# Reshaping a nanobody against a RusA family endonuclease

Our target was a RusA family crossover junction endodeoxyribonuclease from Enterococcaceae, possibly just one domain of it. The site spanned a helix near the N terminus, the following loop, and a strand near the C terminus.

The target: MKKENTEKCCYAFLMAKAEGLRVTTPINLKITWYCKNKRKDKDNIAFGIKFILDGMIEARVIANDGWGEIANFEHRFEVDKDCPRIEIELEEEKC

The starting nanobody: QVQLQESGGGSVQAGGSLRLSCVASGSTSSIIRMDWYRQAPGKQRELVAGIYSSGSTNYGDFVKGRFTISRDNAKNTVYLQMDSLKPEDTAVYYCAALTRPSPRRLYFYWGHGTQVTVSS

In silico complex, binder last:
Amino acid sequence: MKKENTEKCCYAFLMAKAEGLRVTTPINLKITWYCKNKRKDKDNIAFGIKFILDGMIEARVIANDGWGEIANFEHRFEVDKDCPRIEIELEEEKC
Amino acid sequence: QVQLQESGGGSVQAGGSLRLSCVASGSTSSIIRMDWYRQAPGKQRELVAGIYSSGSTNYGDFVKGRFTISRDNAKNTVYLQMDSLKPEDTAVYYCAALTRPSPRRLYFYWGHGTQVTVSS
Repeated sequence: MKKENTEKCCYAFLMAKAEGLRVTTPINLKITWYCKNKRKDKDNIAFGIKFILDGMIEARVIANDGWGEIANFEHRFEVDKDCPRIEIELEEEKC
Repeated sequence: QVQLQESGGGSVQAGGSLRLSCVASGSTSSIIRMDWYRQAPGKQRELVAGIYSSGSTNYGDFVKGRFTISRDNAKNTVYLQMDSLKPEDTAVYYCAALTRPSPRRLYFYWGHGTQVTVSS
């Protein structure tokens, strides 16, 4: 499970790099979780960030997930029973 | 946004076949990969098959050549041909899409799932 999710994220970031993605660290990682309902606790939902970070590292978008690479995480939690999804955005931090 | 609708699930005897369909609609030009996942009661969701926009495919280890993922670009539809079905294939099968609407945005979508039941 974990390995497949990481590979999927890695592929997405490799595609982005091929199309010119370059980031200056540190970055903000903005994630909006669109859930089918409110049954899962938010901390359980947010554990998925592990796969996103691992994928970015494996694709070498960032070197690791330390303080020098990640400025902040921004999590939003929404309900959309018709279109469950995760929206991820990378934002470079200003100096 | 992308919407996903699965169909083709149902009940079948062991050794039988089913073909699942997933139709994608909305902002489909940004889709870079589509997957089939499954989840049996009391188990974690697992990858069955995926297909990249390039046409490259990959399969979960348990598939062992029994399932085939394919794509009809004209219909924005992905199929899962499931042959030599076993009772352990009983699960809810979910379609998923990975999209990249812009260079710094990555969106993951899931469908509602379709039930597959394989009886002895």

Structures and binding changes all came from computer predictions, not lab measurements. Nanobody numbering was sequential, and every mutant was made from, and compared with, the best design so far: the parent.

At the outset, the nanobody's CDR3 ran along the target strand, forming backbone hydrogen bonds with target I86, I88 and L90, while all three CDRs touched the helix.

## 1. R105K and Y109F

In CDR3, R105 formed a salt bridge with target E89, and Y109 lay against target C83 and R85. Given R105K and Y109F, the model expected diminished binding. Both replacements kept their neighbours, but the salt bridge disappeared. That may have been the cost, though neither mutation was tested alone.

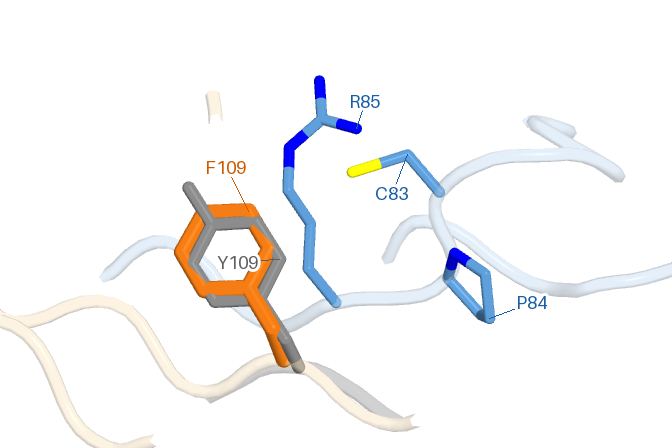
Y109F beside target C83, P84 and R85, with the old side chain gray, the new one orange and the target blue. The close-ups each come from a single predicted structure, whose polar contacts are dashed; a bond that most other predictions lack is treated as absent in the text.

## 2. Y52R

Let's talk about Y52R, which replaced a CDR2 tyrosine resting on target Y11. It badly hurt predicted binding. No reliable pose emerged, so I can only suggest that this parent depended on the aromatic contact.

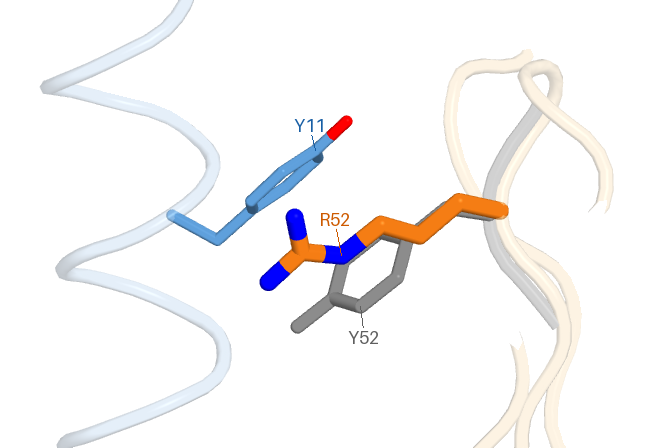
Y52R laid onto the parent's pose, near target Y11.

## 3. R104G and L106S

In CDR3, R104 touched target L21, hydrogen-bonded to the backbones of target R22 and L90, and formed a salt bridge with target E92. L106 nestled among target A12, F13 and I88. Following R104G and L106S, predicted binding was sharply reduced. The model could not place the nanobody with confidence, plausibly because two well-connected side chains went at once.

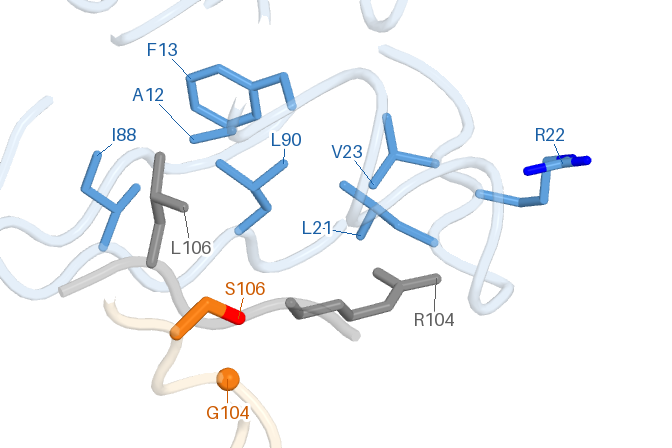
R104G and L106S with target A12, F13, L21, R22 and I88.

## 4. R100A

CDR3's R100 leaned on target A16 and paired with target E19. Mutant R100A showed a predicted loss in affinity. Alanine made no steady contact, and CDR1 lost contacts with target K8 and A12. The side chain was probably too short to reach the helix.

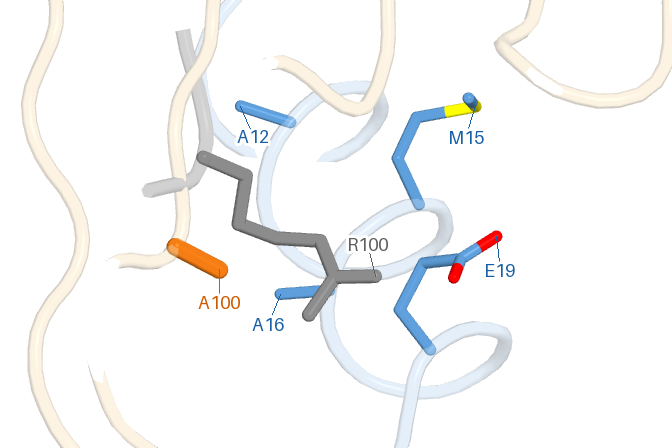
R100A facing target A12, M15, A16 and E19.

## 5. Y107K

Y107, in CDR3, lay against target E87. Following Y107K, the nanobody was predicted to bind far more weakly. Its pose became uncertain, although lysine beside glutamate sounds attractive. Perhaps the ring supported the strand pairing in a way a flexible chain could not.

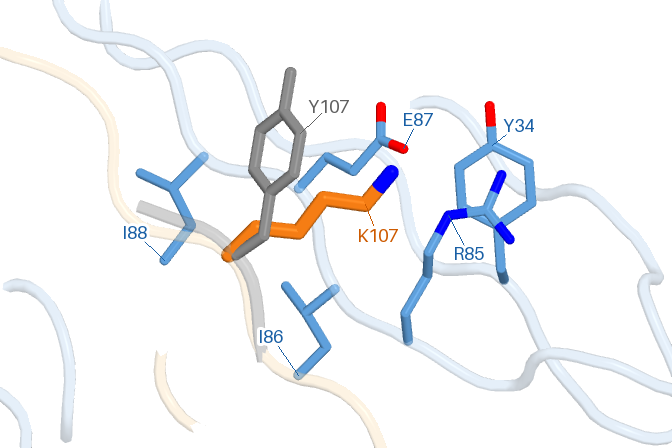
Y107K laid onto the parent's pose, beside target I86, E87 and I88.

## 6. L106F and Y107R

Here the nanobody's L106 sat among target A12, F13 and I88, with Y107 on target E87. Given L106F and Y107R, the model expected greatly diminished binding. It found no convincing pose. Crowding by phenylalanine, loss of the tyrosine, or both could have been responsible.

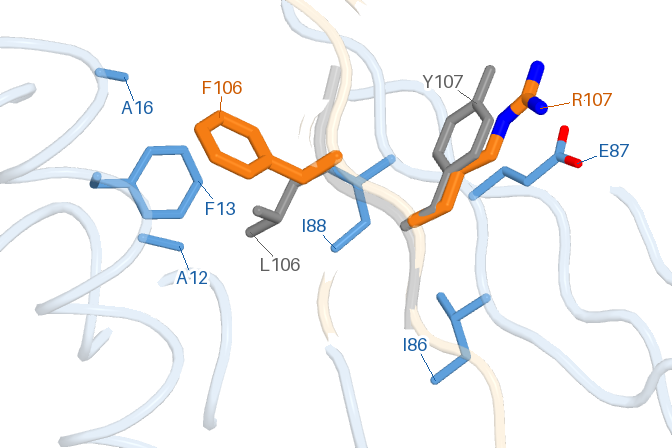
L106F and Y107R laid onto the parent's pose, near target A12, F13, E87 and I88.

## 7. Y52F and R104I

Now let's take Y52F and R104I. The tyrosine touched target Y11, and the arginine reached target L21, R22, L90 and E92. The pair badly hurt predicted binding, leaving no trustworthy pose. Isoleucine could not supply arginine's polar side-chain bonds, but the missing tyrosine hydroxyl might also have mattered.

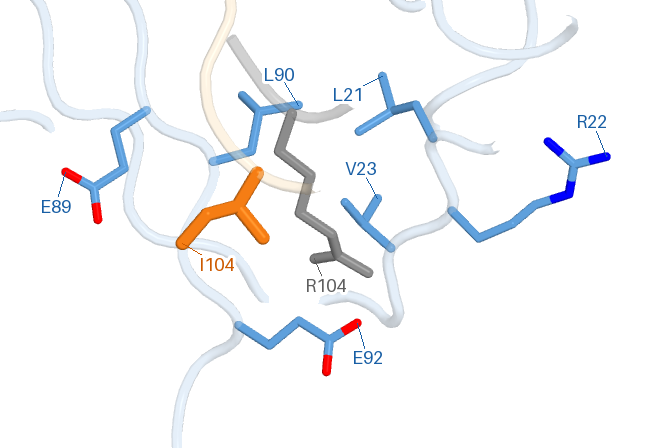
R104I near target L21, R22, L90 and E92.

## 8. R100L and P103V

In CDR3, R100 contacted target A16 and E19, while P103 only grazed target A16 and L21. Following R100L and P103V, predicted binding was enhanced, and this mutant became the parent. L100 settled on target M15 and A16, and V103 on target A16, E19 and L21. Added nonpolar packing apparently outweighed the lost salt bridge, though I can't divide the credit.

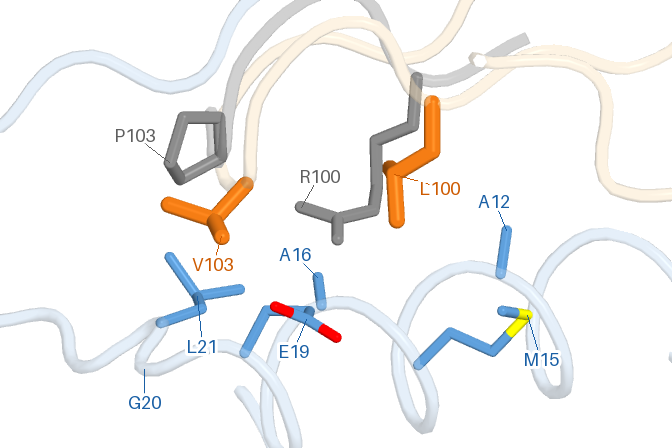
R100L and P103V with target M15, A16, E19 and L21.

## 9. L98D

CDR3's L98 now touched only target K8. Mutant L98D showed a predicted gain in affinity and became the parent. Aspartate kept that contact and added a salt bridge, so charge pairing likely helped. The nanobody's S53 also gained a hydrogen bond to target Y11, while its R33 and Y37 let go of target K8.

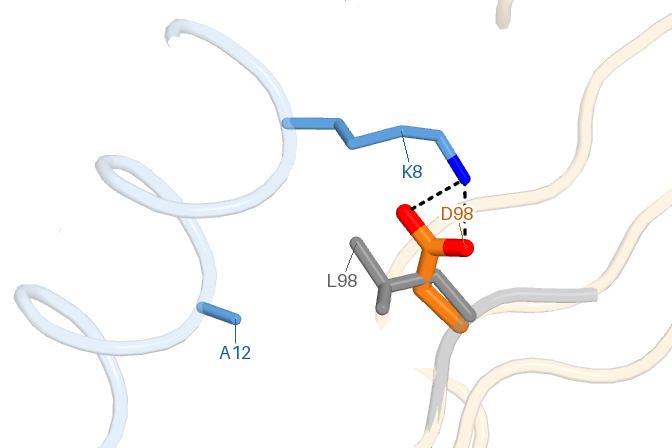
L98D beside target K8 and A12.

## 10. D98W and L106T

The nanobody's D98 paired with target K8, and its L106 touched target A12 and F13. Following D98W and L106T, it was predicted to bind far more weakly. With no dependable pose, I could only suspect the lost charge, the tryptophan's bulk or the reduced hydrophobic packing.

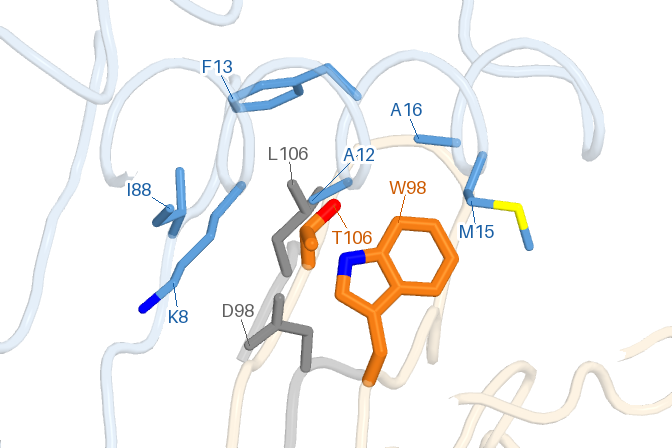
D98W and L106T near target K8, A12, F13 and I88.

## 11. Y107R and F108E

In CDR3, Y107 rested on target E87, and F108 fitted among target C9, A12, I86 and I88. Given Y107R and F108E, the model expected greatly diminished binding. Yet both made salt bridges, R107 with target E87 and E108 with target K8. The backbone bond to target I86 survived, but the phenylalanine's packing vanished. Charge pairs seemed a poor exchange for these rings.

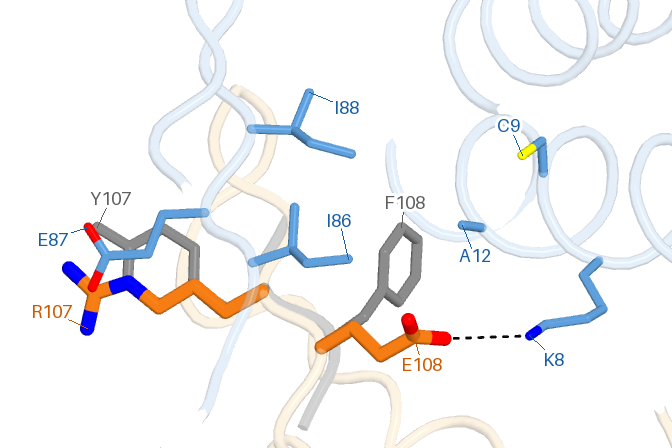
Y107R and F108E with target K8, C9, A12, I86, E87 and I88.

## 12. Y52R

Let's talk about Y52R on the current parent, where the tyrosine still touched target Y11. It helped predicted binding, and this mutant became the parent. Arginine kept that contact and formed a salt bridge with target E7, as did the nanobody's R33.

The same mutation had cost mutant 2 its pose. Perhaps the intervening CDR3 mutations secured the interface enough to accommodate it, though the contacts did not establish this.

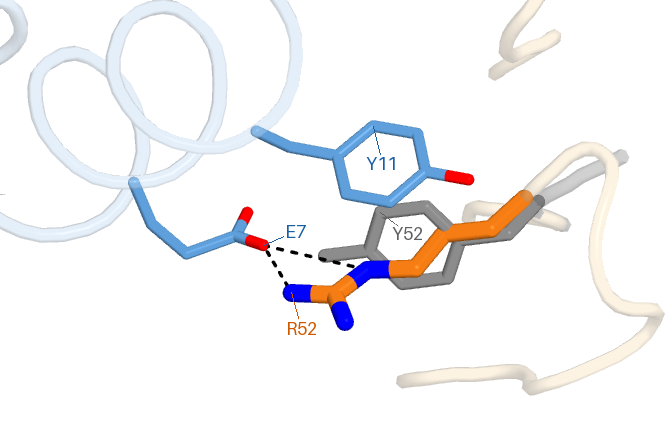
Y52R beside target E7 and Y11.

## 13. R104T and F108Y

The nanobody's R104 still engaged target L21, R22, L90 and E92, and F108 touched target K8, C9, A12 and I88. Following R104T and F108Y, predicted binding was sharply reduced, and the pose was unresolved. Threonine lacked arginine's reach and charge, while tyrosine brought a hydroxyl to a largely nonpolar pocket; either might have contributed.

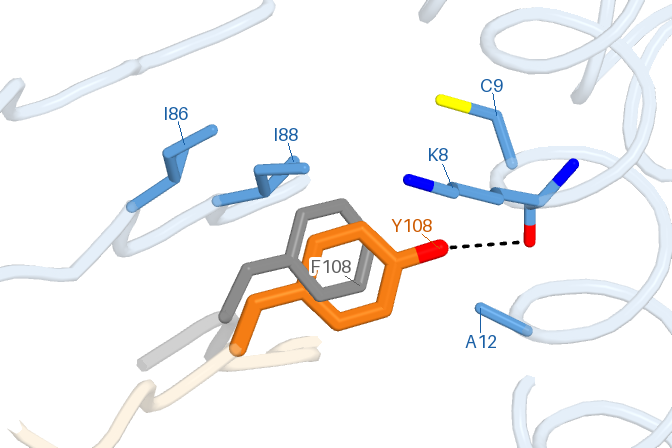
F108Y among target K8, C9, A12, I86 and I88.

## 14. F108V

The nanobody's F108 lay between target K8, C9 and A12 on the helix and I88 on the strand. Mutant F108V showed a large predicted loss in affinity. Valine kept only the backbone bond to target I86, and both salt bridges to target E7 disappeared. This pocket apparently needed size as well as hydrophobicity.

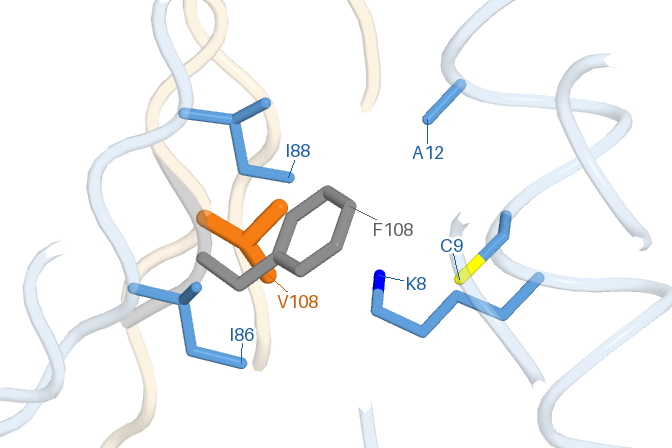
F108V among target K8, C9, A12, I86 and I88.

## 15. L106N

The nanobody's L106 was tucked against target A12, F13 and I88. Following L106N, binding was predicted to be far weaker, with no clear pose. Asparagine is close to leucine in size, so its polarity was the likely problem.

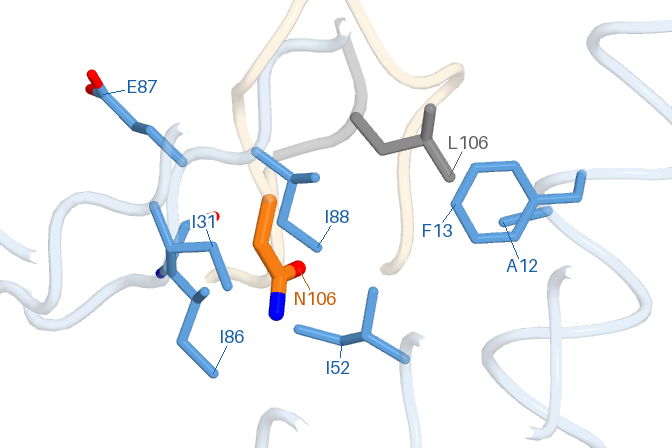
L106N laid onto the parent's pose, near target A12, F13 and I88.

## 16. D35S and R105S

CDR1's D35 formed a salt bridge with target K8, and CDR3's R105 now merely rested on target E89. Given D35S and R105S, the model expected essentially unaltered binding, and the parent stayed. S35 made no steady contact, and the bonds to target E7 and Y11 were lost, but S105 and Y107 hydrogen-bonded to target E89. These changes may have offset one another.

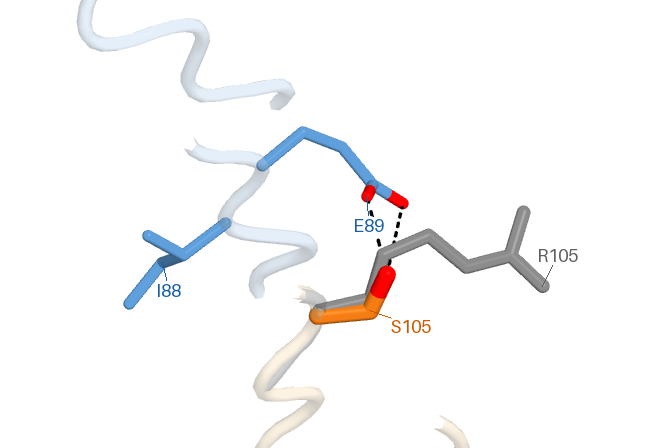
R105S beside target I88 and E89.

## What this target wanted

The best design was mutant 12, carrying Y52R, L98D, R100L and P103V. It had a confidently modelled interface and far better predicted binding than the start.

Its sequence: QVQLQESGGGSVQAGGSLRLSCVASGSTSSIIRMDWYRQAPGKQRELVAGIRSSGSTNYGDFVKGRFTISRDNAKNTVYLQMDSLKPEDTAVYYCAADTLPSVRRLYFYWGHGTQVTVSS

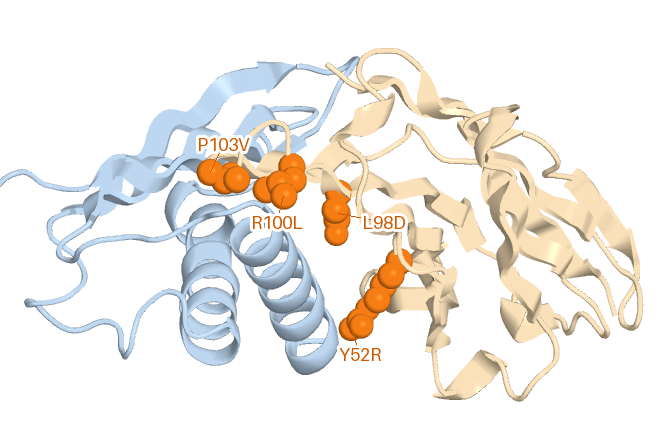
The final complex, with the target pale blue, the nanobody pale orange and the changed side chains as orange spheres.

The predictions favored a CDR3 paired with the target strand, with leucine at 106 and phenylalanine at 108 filling the space between strand and helix. They supported keeping Y107 over target E87 and, less directly, R104 reaching target R22 and E92, since R104 never changed alone.

Along the helix, they favored nonpolar side chains at nanobody positions 100 and 103, taken together, and aspartate at 98 facing target K8. Arginine at 52, facing target E7, was favored only with those in place. Nanobody positions 35 and 105 tolerated serine as a pair.

The things to avoid, by these predictions, were polar replacements at 106, shrinking 108 or cutting 100 back to alanine, and trading the rings at 107 and 108 for charges, even where salt bridges could form.